The binder covered a mostly helical surface of a plasmid stabilization protein from Betaproteobacteria, where lysines, an arginine and aspartates lay among hydrophobic side chains.

Target sequence, possibly one domain of the protein: MPSIKYSAQAIADLKRLHDFLATLDKDVAKRAVSVIRDALQKIAIMPERFRPVEDKMYHREVIIDFGSSGYIARFRHVSNGDITIARIKHQKEDDFR

Starting antibody Fv: VH: QVQLQQPGAELVKPGASVKMSCKASGYTFKYYYMTWVKQRPGQGLEWIGDINPKNKFPNYNEKFKSKATLTVDTSSSTAYMQLRSLTSEDSAVYYCARDTFFDFALDDPLDYWGQGTSVTVSS VL: DIVLTQSPVSLAVSLGQRATISCRASESLDNNDLDALYWYQQKPGQAPKLLIYRAAELASGIPARFSGSGSRTDFTLTIHPVEADDVATYYCQQDELTPDTFGGGTKLEIK

A model of the two together, with the target as the first chain:
Amino acid sequence: MPSIKYSAQAIADLKRLHDFLATLDKDVAKRAVSVIRDALQKIAIMPERFRPVEDKMYHREVIIDFGSSGYIARFRHVSNGDITIARIKHQKEDDFR
Amino acid sequence: QVQLQQPGAELVKPGASVKMSCKASGYTFKYYYMTWVKQRPGQGLEWIGDINPKNKFPNYNEKFKSKATLTVDTSSSTAYMQLRSLTSEDSAVYYCARDTFFDFALDDPLDYWGQGTSVTVSS
Amino acid sequence: DIVLTQSPVSLAVSLGQRATISCRASESLDNNDLDALYWYQQKPGQAPKLLIYRAAELASGIPARFSGSGSRTDFTLTIHPVEADDVATYYCQQDELTPDTFGGGTKLEIK
């Protein structure tokens, strides 16, 4: 199975998402990051099943449930290559820009 | 090379306060939480709390909330812990350590601990 | 608070043999597939040194003769083969629930 790598921007996204929750409840923040990580690790199982991102070659999206809402992650996968997590956001945030 | 430099020893009187430093070098200071841990002689380790150097927000073990104050100075890449109202129960070695929670996302994660500050509270 | 109970408190193992150290949590460390459990080695006069993070991941620069396993409440640190340099006290730590907590330690000696 391909390995999962995180881009610098995805790491920054994770920390931003964590830090927002951590000011409210550090245990919830830890749980959210763990749910995200677990969902992203499972991308390696048949990565092609995830919705392609329009106008971004080799990019796909995964929706990650957490409580009453969730997160959206974008990843890049070239056939037989590793998977790179490009961006992560909360579903209610503005566009990835 | 990653280093966390702590003063070796502090001798203090009961009822006083002490503020100890943890100076970081060899990595981007504000990218990682800084954790503080207490170890009394012949005993195990206790988590005091941590602090996010980017936003300076601390998290405390409730047991230490009335005892410890965690701060950072990002311009000098230094974390501080102040202990107040010192008693003999506060005599211990105090470690700072770079947090490893996000290491699963890093290409080349680093773990590092300071060598500890030995605080002795003498009557 | 989550209590971590280590066993044995101490053990003596011959060079080249297997050392097995147990850590039991009072509540499940159910952090999805990788539990929030860490193993540290501490030699006298030194700071703790990370061996294993997230129950089973080997820390950078740690020899492959160290391994972690387990899930939920029952975790194991295995050292095989044991070498003279492994004489130390070993601690487990959890960060699933605030406050972070540590086990009481297990002292390893060469017999």

Numbering ran sequentially along each chain, with binder residues marked VH or VL. All structures and binding outcomes were computational estimates, and none was measured.

In the starting model, VH CDR-H3 lay against target Y6, I11, L14, K15, H18, K30, V33 and R37. The other VH loops reached target K15, H18, D19, T23 and K26, while VL covered the stretch from D27 to D38. Each variant was built on the running best and compared with it.

Variant 1, VH Y33W + VH N59G + VL N32P, made the modelled interaction far weaker. VH Y33 had hydrogen-bonded to target H18 and D19, VH N59 had rested against K26, and VL N32 against D38. The variant could not be placed reliably, so its new contacts were unknown. A larger ring, a deleted side chain and a constrained backbone were all plausible causes.

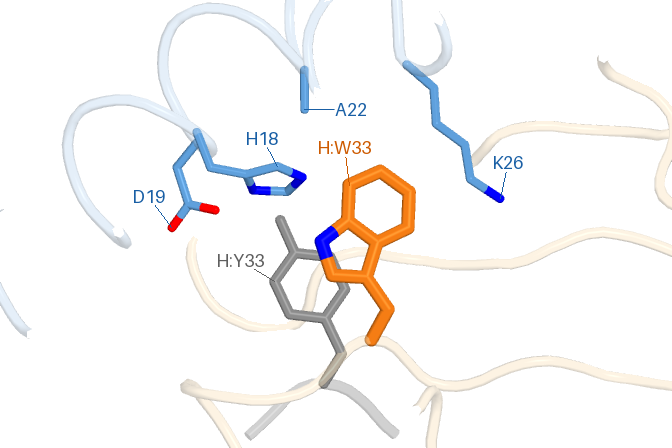
VH Y33W is shown with target H18, D19, A22 and K26, with the old side chain gray, the new one orange and target residues blue. Only one of the repeated predictions is pictured each time, with dashes for its possible hydrogen bonds; a bond that most other predictions lack is treated as absent in the text.

Variant 2, VH F57M + VH F101P + VL D95A, was far less likely to bind, by the model. VH F57 had covered target T23, VH F101 had lain against K30 and V33, and VL D95 had formed a backbone hydrogen bond with K30. No dependable pose emerged. Proline might have distorted CDR-H3, but its effect could not be separated from the others.

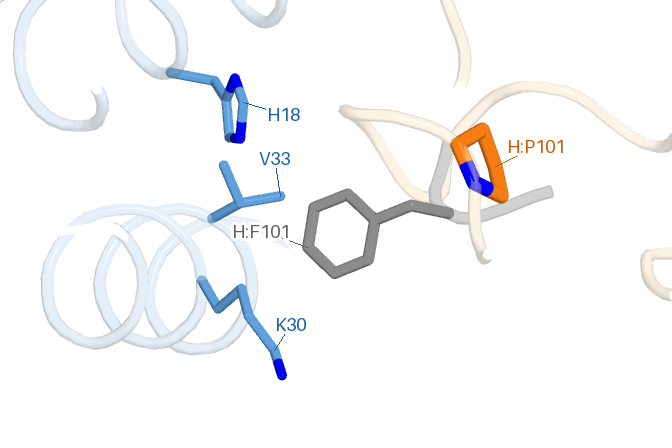
VH F101P is shown with target H18, K30 and V33.

Variant 3, VH F102E + VL D100Y, was predicted to improve binding and became the running best. VH F102 had nestled among target L14, K15, H18 and V33, whereas the glutamate made no lasting contact. VL position 100 traded a salt bridge with target K30 for tyrosine packing against K26, whose long aliphatic stem can support a ring.

The pose also shifted. VH F101 moved from target K30 to K15, VL N32 reached K30 and R31, and VH Y33 lost H18. Since seemingly useful contacts disappeared, the gain may have come from this reseating, and neither substitution could claim it alone.

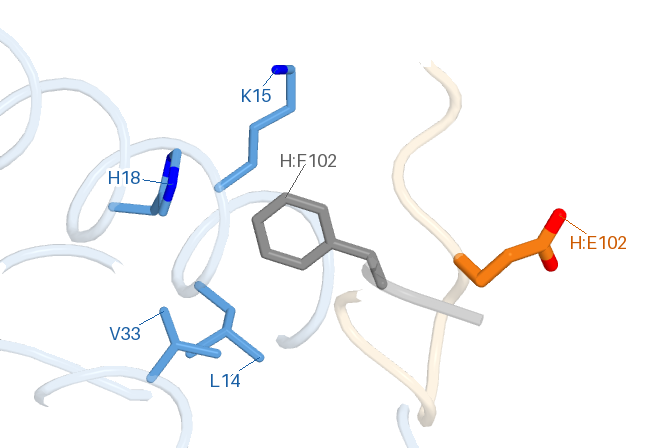
VH F102E is shown with target L14, K15, H18 and V33.

For variant 4, VH Y33W alone, the predicted effect was strongly negative. The tyrosine had lain against target D19 and hydrogen-bonded to it, and with tryptophan the model found no reliable arrangement. The indole lacked the hydroxyl and may have been too broad for the site.

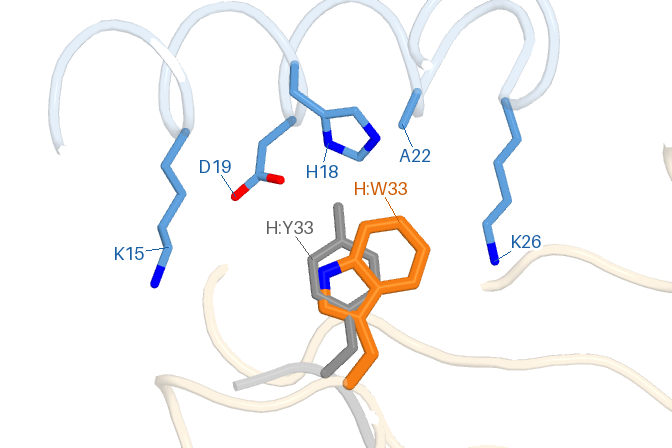
VH Y33W is shown with target K15, H18, D19, A22 and K26.

With VH D50G, variant 5, predicted binding was much weaker. This CDR-H2 aspartate had formed a salt bridge with target K26, which glycine cannot do. The resulting pose was uncertain, but the isolated change suggested that the charge pair anchored the interface.

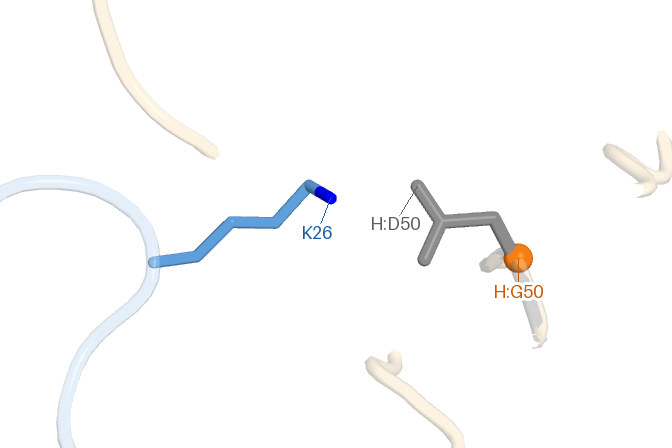
VH D50G is shown near target K26, with the variant laid onto the earlier pose.

Variant 6, VH D50W + VL N32Y, was predicted to impair binding severely. It again removed the acidic partner of target K26. It also put a ring where VL N32 had fitted against K30, R31 and S34, with a backbone hydrogen bond to S34. No trustworthy pose resulted, and losing the salt bridge might have been enough to explain that.

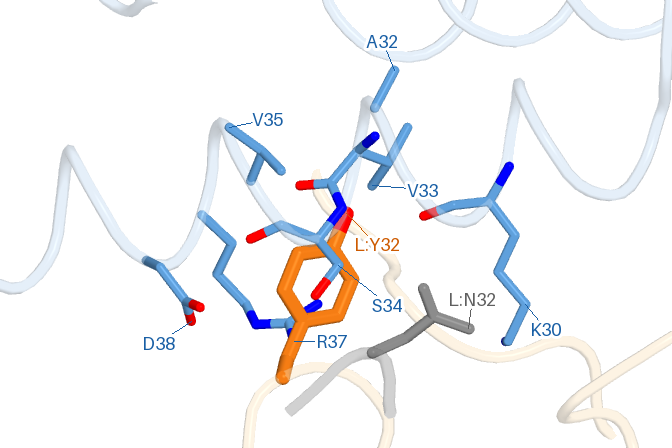
VL N32Y is shown near target K30, V33, S34, R37 and D38, with the variant laid onto the earlier pose.

In variant 7, VH F57K + VH F104Y + VL L97T, the modelled interaction got far weaker. The original side chains had lain against target T23, Y6 and D27, respectively, and the replacements could not be located with confidence. Each made a hydrophobic contact residue more polar, but which mattered remained unresolved.

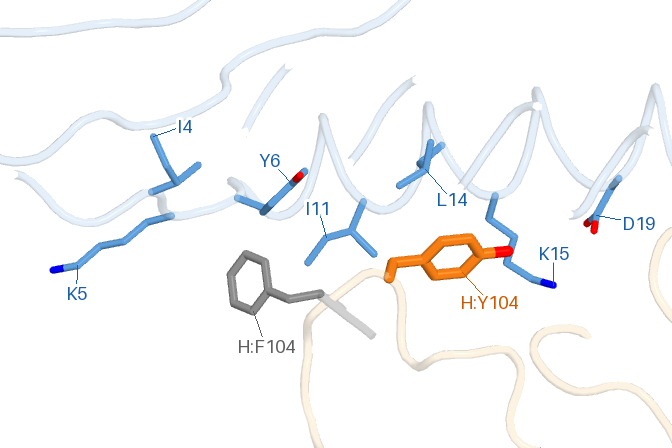
VH F104Y is shown near target K5, Y6, I11 and L14, with the variant laid onto the earlier pose.

Variant 8, VH Y33W + VH L106F + VL N32V, had a strongly negative predicted effect. VH Y33 had bonded to target D19, VH L106 had touched V33, and VL N32 had met K30, R31 and S34. The new pose was unresolved. Because VH Y33W had been damaging alone, little could be learned about its companions.

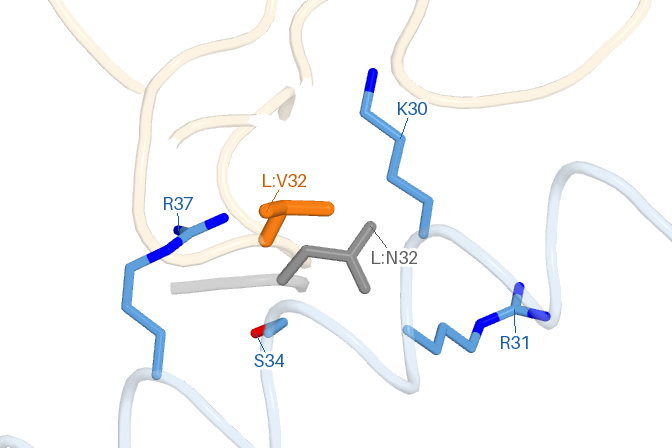
VL N32V is shown with target K30, R31, S34 and R37.

VH Y33H, variant 9, left the binder much less likely to bind, by the model, and without a settled pose. Histidine can donate a hydrogen bond, but its shorter reach may not have reproduced the tyrosine's contact with target D19. Neither a larger nor a smaller ring had served in place of tyrosine.

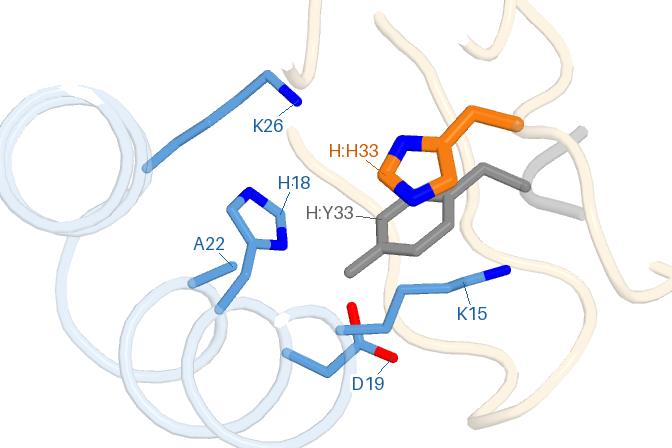
VH Y33H is shown with target K15, H18, D19, A22 and K26.

Predicted binding was stronger with variant 10, VH F104E, which became the running best. The glutamate lay against target Y6, as the phenylalanine had, so that contact did not require a ring. Elsewhere, VH L106 gained target H18, while VL N32 let go of K30 and R31. A negative charge plausibly suited the neighborhood of target R37, although no salt bridge to it appeared.

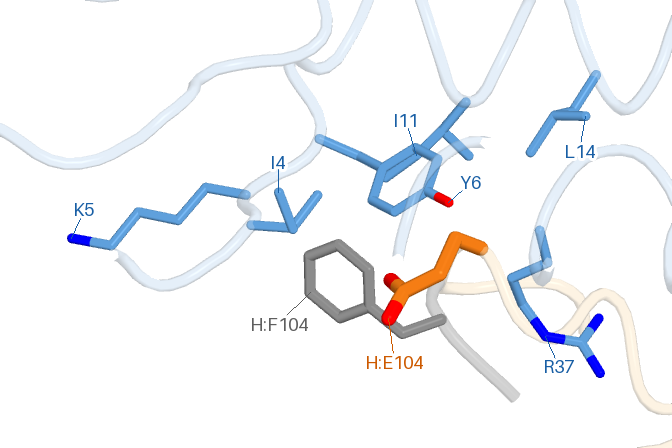
VH F104E is shown with target K5, Y6, I11, L14 and R37.

Variant 11, VH Y31S + VH N59D + VH F101M, was predicted to impair binding greatly. VH Y31 had only grazed target K15, VH F101 had lain against that lysine, and VH N59 against K26. No reliable placement followed. Removing the rings near K15 may have cost packing, and any benefit from another acid near K26 was not evident in this combination.

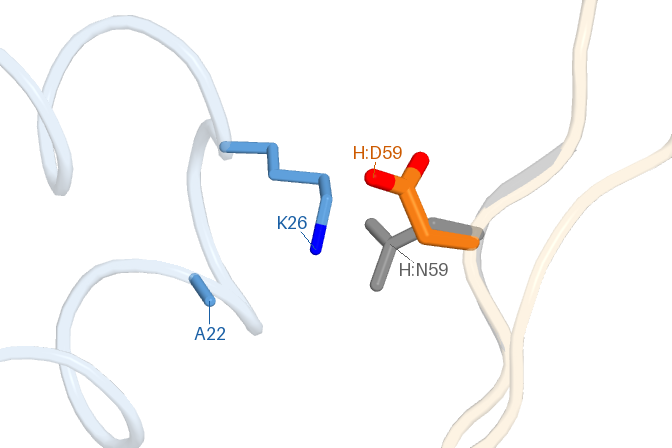
VH N59D is shown near target A22 and K26, with the variant laid onto the earlier pose.

The modelled interaction got stronger in variant 12, VH Y33D + VH F101W + VL D35N, and it became the running best. VH position 33 gave up its hydrogen bond and packing with target D19, and the aspartate merely brushed K15. VH W101 kept the K15 contact and extended to I11, as a broader hydrophobic ring could. VL position 35 had no persistent target contact before or after.

The added packing was a plausible source of the gain, though no variant isolated it. The tyrosine at VH position 33 was evidently dispensable in this setting; perhaps a short acid was accommodated where other rings had fitted poorly.

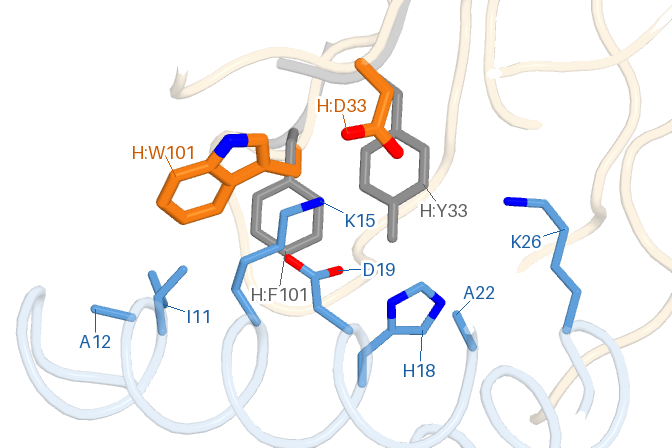
VH Y33D + VH F101W is shown with target I11, K15, H18 and D19.

Variant 13, VH A105Y + VL A36Y, left predicted binding about the same, and the running best stood. VH A105 had only skimmed target V33 and R37, whereas the tyrosine rested against R37. VL Y36 reached K30, where alanine had made no regular contact. These added contacts brought no net predicted benefit.

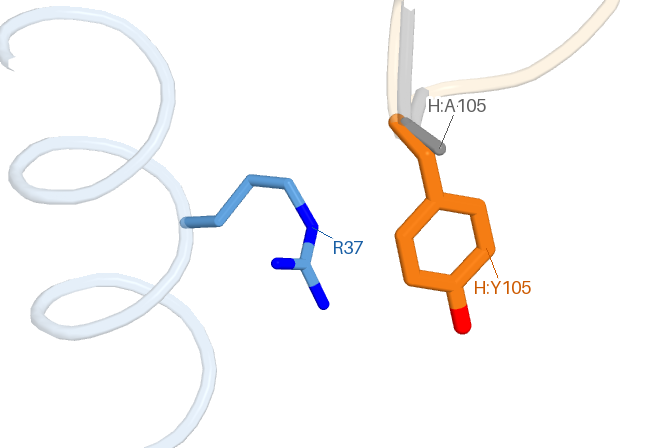
VH A105Y is shown with target R37.

With variant 14, VH F57K + VH E104Q + VL N31D, predicted binding was far weaker. VH K57 scarcely reached target T23, which the phenylalanine had covered. VH E104 had lain against Y6 and R37, but glutamine only brushed K5 and Y6. VL D31 gained a hydrogen bond to S34, where asparagine had lacked a stable contact.

VH W101 also gained target H18, but VH L106 lost V33, VL D95 lost its backbone bond to K30, and VL R54 came close to the like-charged R37. Every substitution altered charge, and the net positive shift may have suited this basic surface poorly.

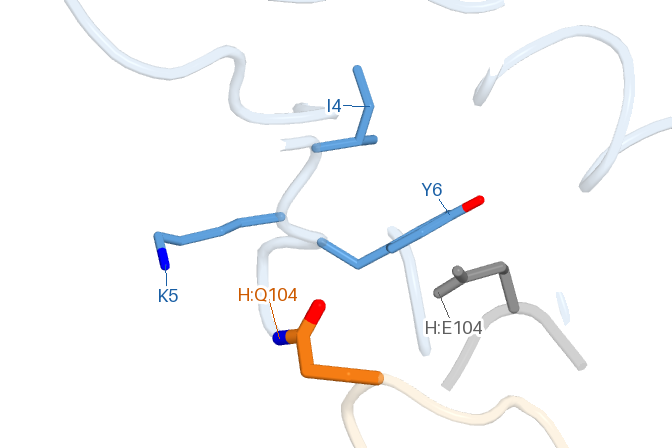
VH E104Q is shown with target I4, K5 and Y6, with the old binder laid onto the new pose.

Variant 15, VH F57K alone, had a negative predicted effect. Lysine still lay against target T23, so the contacts did not explain the decline. A flexible, charged chain probably covered the threonine less well than a flat ring. The loss was smaller than in variant 14, suggesting that the other substitutions there had together added harm.

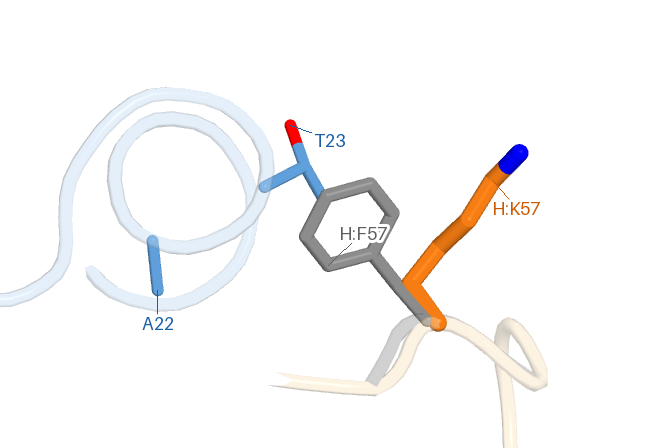
VH F57K is shown with target A22 and T23.

For variant 16, VH A105Y alone, the predicted effect was neutral, and the running best was retained. Tyrosine again replaced alanine's glancing contacts with packing against target R37. The position appeared to have room for a ring without needing one.

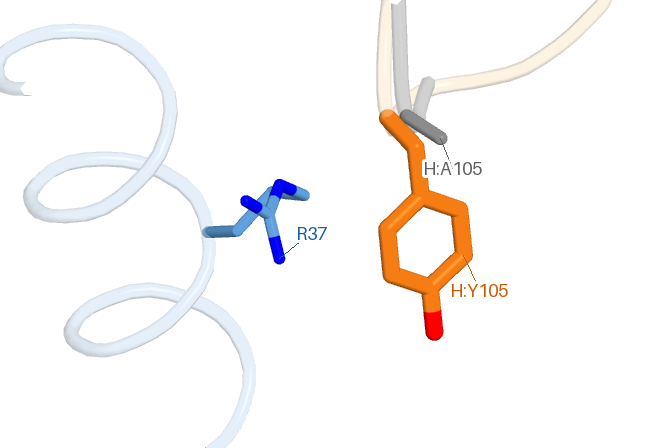
VH A105Y is shown beside target R37.

The overall best was variant 12, carrying VH Y33D + VH F101W + VH F102E + VH F104E + VL D35N + VL D100Y. Its predicted binding was far stronger than the starting design's, and its modelled interface was moderately confident.

Final sequence: VH: QVQLQQPGAELVKPGASVKMSCKASGYTFKYYDMTWVKQRPGQGLEWIGDINPKNKFPNYNEKFKSKATLTVDTSSSTAYMQLRSLTSEDSAVYYCARDTWEDEALDDPLDYWGQGTSVTVSS VL: DIVLTQSPVSLAVSLGQRATISCRASESLDNNDLNALYWYQQKPGQAPKLLIYRAAELASGIPARFSGSGSRTDFTLTIHPVEADDVATYYCQQDELTPYTFGGGTKLEIK

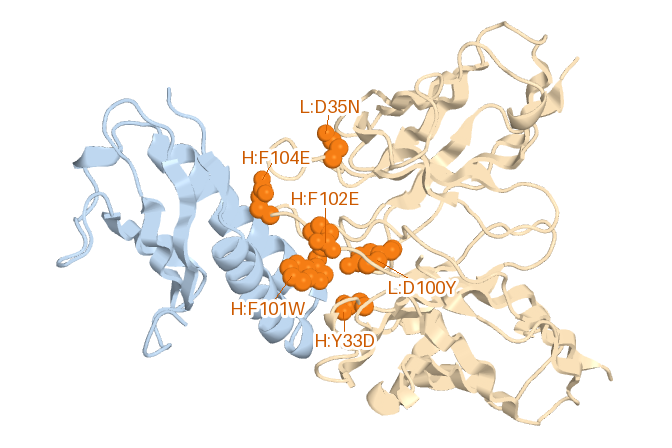
The whole final complex is shown with the target pale blue, the binder pale orange and the side chains that differ from the start as orange spheres.

The predictions favored an aspartate at VH position 50 to pair with target K26, with VH N59 and VL Y100 lying against the same lysine. They favored phenylalanine at VH 57 over target T23, and glutamate at VH 104 beside Y6 and R37. Hydrophobic coverage came from VH W101 on target I11 and K15, and VH L106 on L14, K15, H18 and V33. The best model also kept polar partners, whose individual value went untested: VH N52 for target D19, VL T98 for D27 and VL D95 for K30. VH E102, VH D33 and VL Y100 were supported only in combinations.

The predictions argued against removing the acid at VH 50, placing tryptophan or histidine at VH 33, or putting lysine at VH 57. A ring at VH 105 earned nothing. Overall, the models favored acidic side chains near the target's basic residues, together with hydrophobic packing along its helices.